# A nanobody against a Parasphingorhabdus response regulator

The target is a response regulator from Parasphingorhabdus sp.: MARILIADDDALIGEVVSHILKERGHEVVVADDGAEALEMILLDRPDIIILDNLMPGLKGIEVFTRLQNRTTTATIPVIMLTAQTGRNHMVEAYDAGVTDYMTKPFEPACLADRISDIVDRKCRKLQSSEEPV

The starting nanobody, numbered sequentially along its chain: QVQLVETGGGLVQAGGSLRLSCAASGNIENLEIYGWFRQAPGKQRELVAAILSGGSTIYADSVKGRFTISRDNTKGSVYLQMNSLKPEDTAVYYCAALDVGYDGDDKDYWGRGTQVTVSS

Predicted complex (target, then binder):
């Protein structure tokens, strides 16, 4: 179970993604734009952030960059979920340090599985020394 | 541009059934997700059901097992079969669709709504 923030200005997609993740037992909050997302993240830090890139005001990559500049939020996994296609956009996001990049449209199970994989990797890293018994 | 028109609403007794239809017209080739939302007086609009282009469906817990969403891609039509209706299902029902612009410019479209009234 993870606390997930979704930032997307399209209400239909925000509610659909929220439902998919809640069915897997996650806690979900939705922000309608990048500025609201940043404010919510700083007030109550989520375990995972899902960002659309093209939003009014702050774009998703700009939100990500601001989070990277703060030690308290720089390690939160960020997934870009966006209609922007093309290898250049994906490479730029990964080069910037984004955890995963997914395009719309998407399969519900694929999205949910990607989140589960991130939660599992995060758990393993937090068990310090990297050598559990 | 895309236009969504809902039909099939009306008055029905509890336990009855209705079938809502949503006709999409215009540039509908990039509509990837369709959804039904509802809004009762004085309440926030809530998701009822959604269907993705791959056929995956989503239902609110309150309607699961009673409502079925389906689509006819050849006609650009989406349907909501509502069975075992309850008075708490009374609301204006809205059709919505997401146009996933592959240039990164998503847009959702909304119908004007159709009234469903379930009497006890």
């Amino acid at each position: 179970m993870a606390r997930i923030l979704i930032a997307d200005d399209d209400a239909l997609i925000g509610e659909v993604v929220s439902h998919i993740l809640k069915e897997r037992g996650h806690e979900v909050v939705v922000a309608d734009d990048g500025a609201e997302a940043l404010e919510m993240i700083l007030l109550d830090r989520p375990d995972i952030i899902i960002l659309d890139n093209l939003m009014p005001g702050l774009k998703g990559i700009e939100v990500f960059t601001r989070l990277q500049n703060r030690t308290t939020t720089a390690t939160i996994p960020v997934i870009m979920l966006t209609a922007q296609t093309g290898r250049n956009h994906m490479v730029e996001a990964y080069d910037a340090g984004v955890t995963d990049y997914m395009t719309k449209p998407f399969e519900p199970a694929c999205l949910a599985d990607r989140i589960s994989d991130i939660v599992d990797r995060k758990c393993r890293k937090l068990q310090s020394s990297e050598e559990p018994v | 541009q895309v236009q969504l028109v809902e039909t099939g609403g009306g008055l029905v007794q509890a336990g009855g059934s209705l079938r809502l239809s949503c006709a999409a017209s215009g540039n509908i080739e990039n509509l990837e997700i369709y959804g039904w939302f509802r809004q009762a007086p004085g309440k926030q609009r809530e998701l009822v059901a959604a269907i993705l282009s791959g056929g995956s469906t989503i239902y609110a817990d309150s309607v699961k097992g009673r409502f079925t969403i389906s689509r006819d891609n050849t006609k650009g039509s989406v349907y909501l079969q509502m069975n075992s209706l309850k008075p708490e299902d009374t609301a204006v029902y809205y059709c919505a669709a997401l146009d996933v612009g592959y240039d990164g410019d998503d847009k959702d479209y909304w119908g004007r709504g159709t009234q469903v009234t379930v009497s006890s």

All structures and binding effects here are computed, and none has been tested by experiment.

## CDR3 and the target's N-terminal region

The first step mutates the binder's Ala96 to Asn at the base of CDR3, where alanine just grazes the target's Leu12. The predicted effect on binding is strongly unfavorable, and the parent stays. No reliable pose emerges, so I can only guess that a larger, polar group fits poorly here.

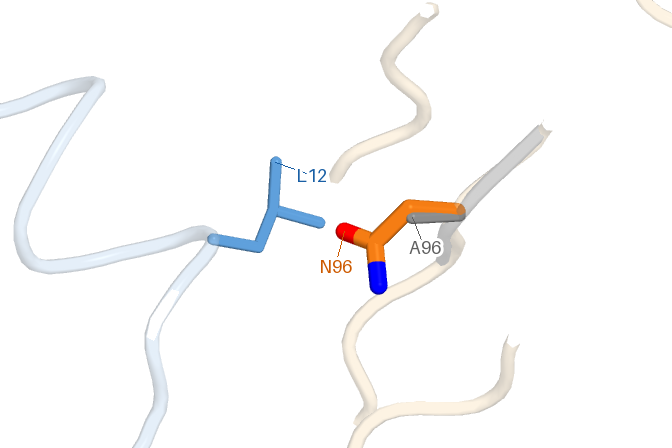
Ala96 to Asn, laid onto the parent's pose near target Leu12, with the old side chain gray, the new one orange and the target's residues blue. Each close-up shows one of several predicted models, with close polar atoms joined by dashes; the discussion ignores those that don't recur across predictions.

Two positions along, Leu98 goes to Thr; the leucine rests against the target's Asp10 and Ile13. This makes for a better binder in the model and becomes the parent. Threonine keeps that packing and adds a hydrogen bond to Asp10. Its hydroxyl and methyl probably suit a spot where a carboxylate adjoins a hydrocarbon side chain.

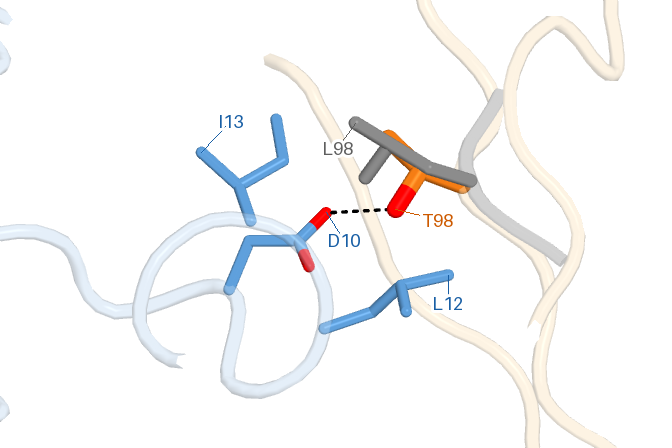
Leu98 to Thr, with target Asp10, Leu12 and Ile13.

Next come Asp106 to Gln and Asp108 to Leu, both in CDR3. Asp106 forms a salt bridge with the target's Lys104 but lies close to its Asp8, Asp9, Asp10 and Asp52. The binder's Asp108 also presses against Asp10, while hydrogen bonding to the target backbone at Ala11.

The double change is predicted to help binding greatly, and both mutations carry forward. Gln106 hydrogen bonds to the target's Asp8, Asp52 and Lys104, and Leu108 lies against its Asp10, Ala11 and Leu12. Relief of charge repulsion likely outweighs the lost salt bridge, since a neutral amide can partner acids and lysine alike. I cannot divide the credit between the two mutations.

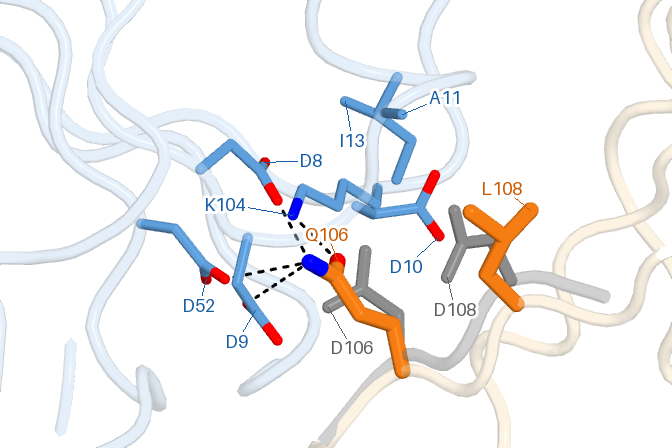
Asp106 to Gln and Asp108 to Leu, with target Asp8, Asp10, Ala11, Asp52 and Lys104.

## CDR2 and the length of CDR3

Now Ser56 goes to Ala in CDR2, along with Gln106 to Gly. The serine hydrogen bonds to the target's Glu107 and touches Pro108, while the glutamine holds the polar network just described. Introduced into the parent, the pair produces a predicted loss in binding and is dropped. Ala56 keeps only the proline contact, and Gly106 merely brushes the target's Ala83. The missing hydrogen bonds are the likely cost, despite new packing of the binder's Val100 on target Pro105.

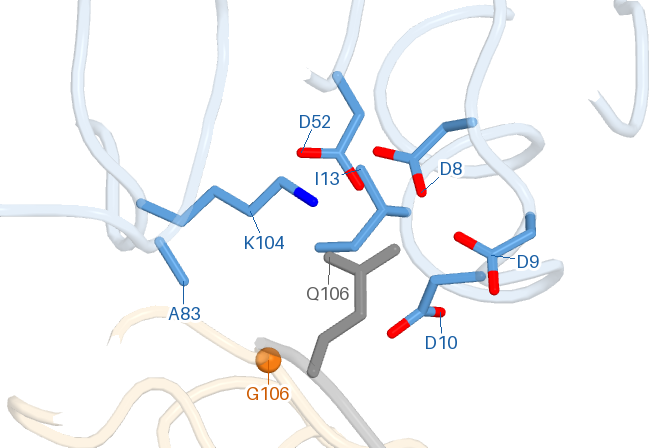
Gln106 to Gly, with target Asp8, Asp52, Ala83 and Lys104.

The following step combines Ser53 to Phe, at a CDR2 position with no consistent target contact, and Leu108 to Phe, where leucine covers the target's Asp10, Ala11 and Leu12. This binder is expected to underperform the parent by a wide margin and is set aside. Phe53 finds no steady partner, Phe108 touches what leucine did, and Gln106 loses its bond to target Asp52. Either ring might distort the loops, but the contacts hardly explain so large a drop.

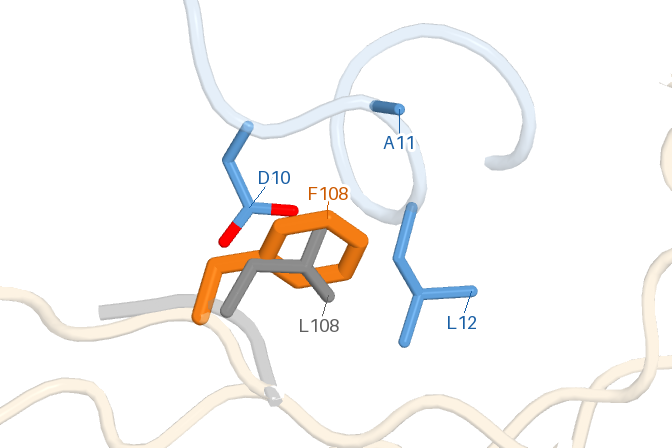
Leu108 to Phe, with target Asp10, Ala11 and Leu12.

Within CDR3, Val100 goes to Ile and Lys107 to Tyr. The valine leans on the target's Lys104, and the binder's lysine only skims Asp10. The computed effect is essentially nil, so the parent stands. Ile100 extends its packing to the target's Ala83 and Pro105, while Tyr107 remains peripheral. More contact need not mean a better predicted fit.

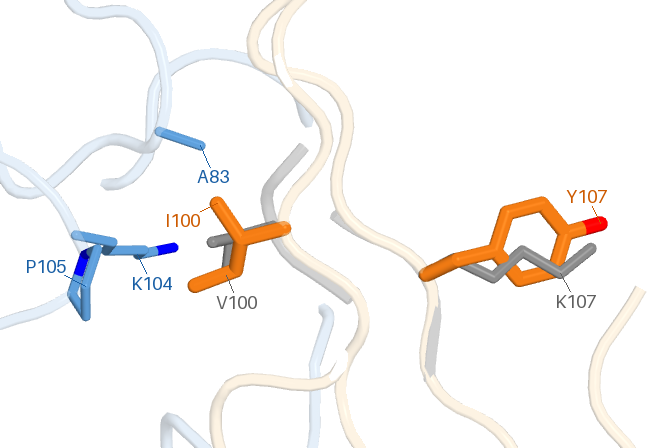
Val100 to Ile and Lys107 to Tyr, with target Ala83, Lys104 and Pro105.

Thr98, which hydrogen bonds to the target's Asp10 and packs against Ile13, now goes to His. That makes for a much worse predicted binder, and threonine stays. Histidine makes the same contacts, so they do not account for the result; perhaps the ring is awkward in a space that suits a compact side chain.

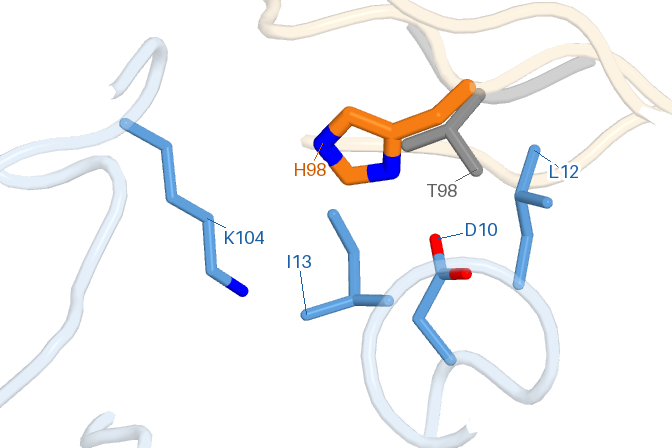
Thr98 to His, with target Asp10, Leu12, Ile13 and Lys104.

Then Asp105 goes to Ile, at a CDR3 position that scarcely reaches the target's Leu54. The change is about neutral for modeled binding and is not kept. Isoleucine makes equally little contact. Unlike its neighbor at 106, this position seems too marginal for removing a negative charge to matter.

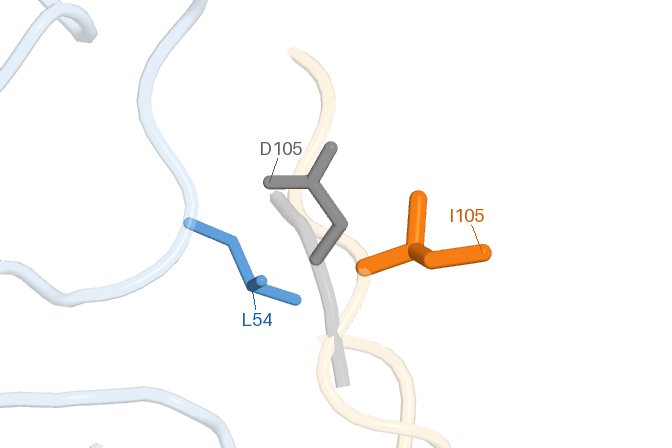
Asp105 to Ile, with target Leu54.

## Around the target's Leu12 and Pro108

Ile33 to Phe in CDR1 comes with Thr98 to Val. The isoleucine sits on the target's Leu12, and the threonine supplies the hydrogen bond to Asp10. Together they produce a large predicted loss, and neither is retained. The variant has no trustworthy pose. Crowding by the ring and loss of the hydroxyl are both plausible causes.

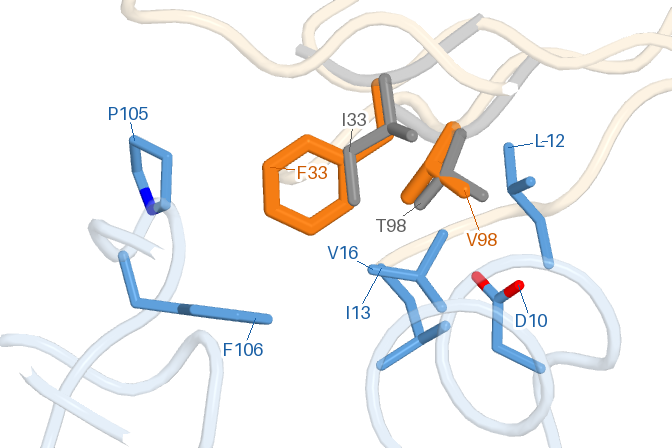
Ile33 to Phe and Thr98 to Val, with target Asp10, Leu12, Ile13 and Val16.

In CDR2, Ala50 goes to Arg and Ser56 to Val. The alanine lightly touches the target's Leu12 and Val16, and the serine meets its Glu107 and Pro108. This binder is predicted to fall far short of the parent, which stays. Again the model settles on no dependable pose. I suspect the long, charged arginine facing a hydrophobic helix surface, though valine may contribute.

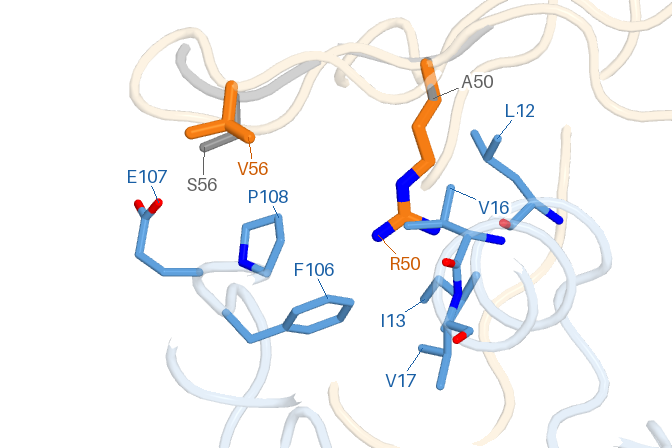
Ala50 to Arg and Ser56 to Val, laid onto the parent's pose, with target Leu12, Val16, Glu107 and Pro108.

Ser56 to Asn changes only that partner of the target's Glu107 and Pro108. The predicted effect is close to none, and serine remains. Asparagine preserves both the hydrogen bond and the proline packing, so its amide appears to do the hydroxyl's job.

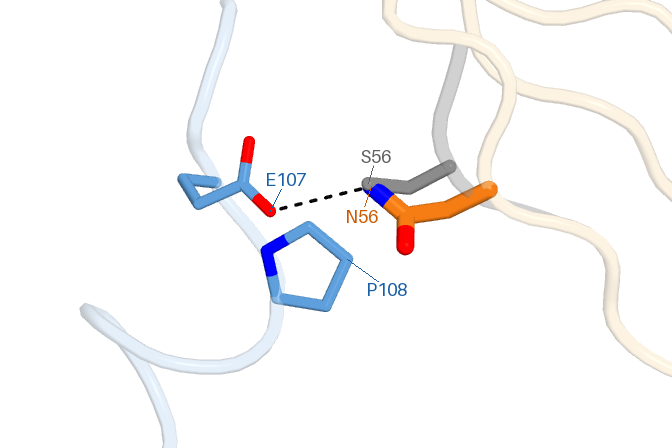
Ser56 to Asn, with target Glu107 and Pro108.

Ala50 to Leu alters the light contact with the target's Leu12 and Val16. In the model it makes for a far worse binder and is discarded. Leucine does pack on both residues, but Thr98 loses target Ile13 and Gln106 loses its bond to target Asp52. The extra bulk probably shifts the binder on the target. With the arginine variant, this suggests that position 50 has little room, even for matching hydrophobic chemistry.

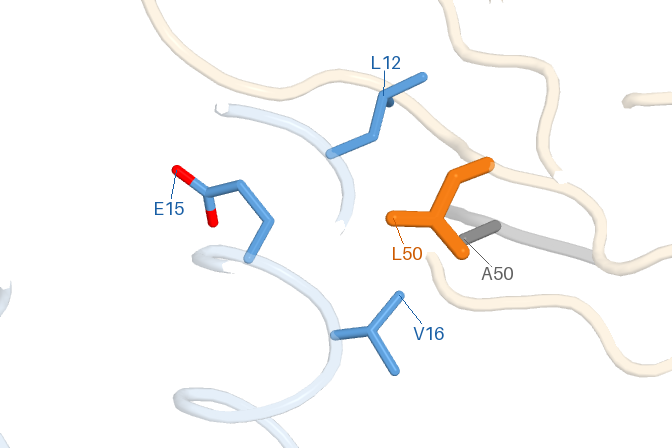
Ala50 to Leu, with target Leu12, Glu15 and Val16.

## Across the CDR loops

Ala97 to Gln now accompanies Thr98 to Val in CDR3. The alanine is at the fringe of the target's Leu12, while the threonine engages Asp10 and Ile13. The pair is predicted to hurt binding badly and is not carried forward. Gln97 adds no contact, and Val98 lies on the target's Leu12 and Ile13 with no bond to Asp10. Both valine variants fare poorly, consistent with a useful hydroxyl at 98, although each carries a second mutation.

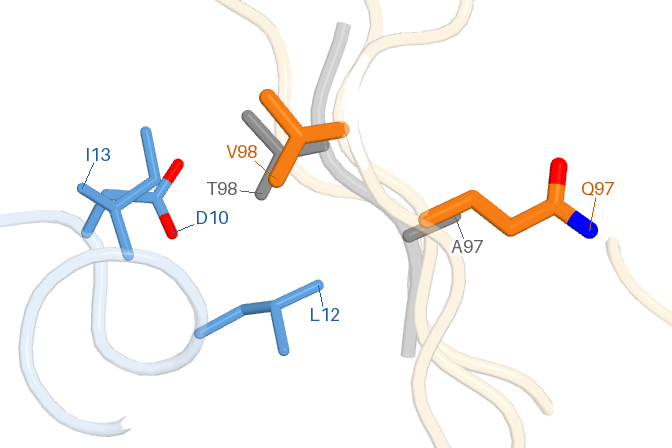
Ala97 to Gln and Thr98 to Val, with target Asp10, Leu12 and Ile13.

Next are Ile33 to Val and Leu108 to Glu. Both original side chains touch the target's Leu12, and the leucine also covers Asp10 and Ala11. They produce a computed loss in binding, leaving the parent in place. Val33 keeps its contact. Glu108 hydrogen bonds to the target backbone at Ala11 and Leu12 but puts negative charge beside Asp10 again, and Gln106 loses its bond to target Asp52. Repulsion may outweigh the new bonds, though the shorter valine could share the blame.

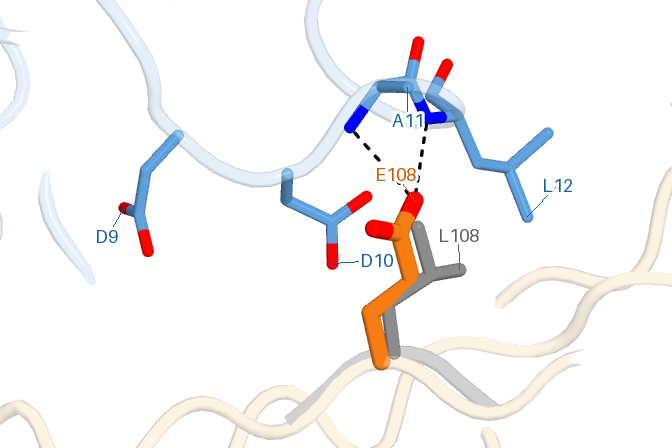
Leu108 to Glu, with target Asp9, Asp10, Ala11 and Leu12.

Gln106 to Gly is then paired with Leu108 to Phe, replacing the partner of the target's Asp8, Asp52 and Lys104 and the side chain over its Asp10, Ala11 and Leu12. This binder is expected to underperform the parent and is dropped. Glycine makes no lasting contact, and Phe108 lies on the target's Asp9 and Asp10. Gains elsewhere, including a backbone hydrogen bond from the binder's Tyr102 to target Thr85, apparently fail to make up for the glutamine network and leucine packing.

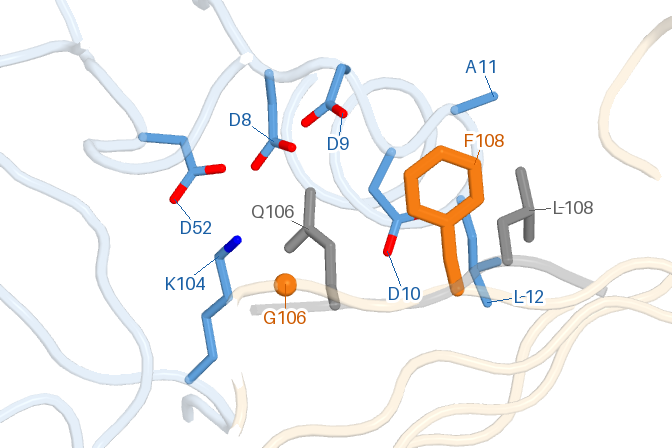
Gln106 to Gly and Leu108 to Phe, with target Asp8, Asp9, Asp10, Leu12, Asp52 and Lys104.

Glu32 to Ile in CDR1 comes with Ser56 to Asp. The glutamate lies on the target's Pro105, and the serine touches Pro108 and bonds to Glu107. The predicted effect is favorable, and this becomes the parent. Each new residue keeps its proline contact, but the Glu107 bond is gone, so it seems dispensable. Isoleucine is plausibly a better match than glutamate for a nonpolar proline ring, though neither mutation is tested alone.

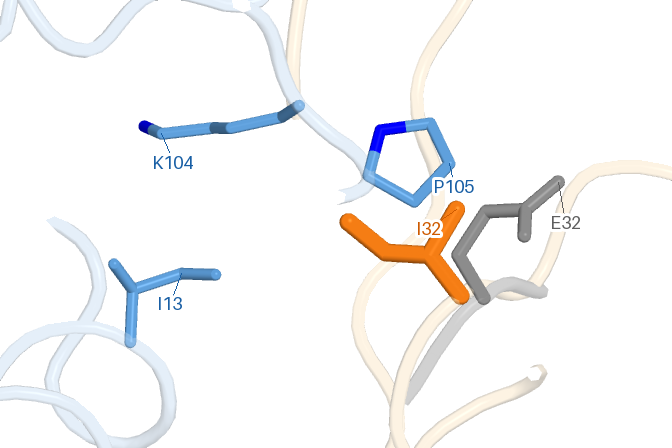
Glu32 to Ile, with target Ile13, Lys104 and Pro105.

## The interface as a whole

That last variant is the best overall, carrying Ile32, Asp56, Thr98, Gln106 and Leu108. It is predicted to bind far better than the starting nanobody, with a confidently modeled interface.

Its sequence: QVQLVETGGGLVQAGGSLRLSCAASGNIENLIIYGWFRQAPGKQRELVAAILSGGDTIYADSVKGRFTISRDNTKGSVYLQMNSLKPEDTAVYYCAATDVGYDGDQKLYWGRGTQVTVSS

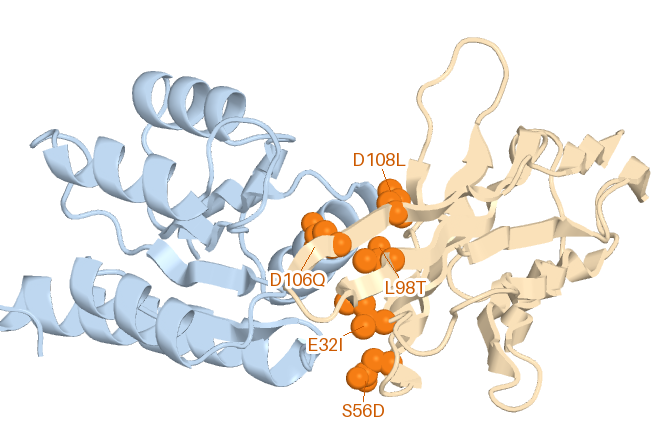
The final complex, with the target pale blue, the binder pale orange and the side chains that differ from the start as orange spheres.

The predictions favor neutral hydrogen bonding groups at the target's acidic patch. The binder's Gln106 reaches Asp8, Asp9, Asp52 and Lys104 in the final model, and a compact Thr98 serves both Asp10 and Ile13. Around them, the models prefer aliphatic packing: the binder's Leu108 and Ile33 join its framework Phe37 on target Leu12, and Ile32 covers target Pro105. On the other flank, the binder's Leu52 and Asp56 meet target Pro108, its Ile58 rests on His19, and its Lys64 pairs with Glu23.

The predictions argue against acids at binder positions 106 and 108, and against enlarging Ala50 or Ala96. With less certainty, because these came in pairs, they also disfavor glycine at 106, valine at 98 and phenylalanine at 33 or 108. Above all, they favor packing that leaves CDR3's hydrogen bonds to the acidic patch undisturbed.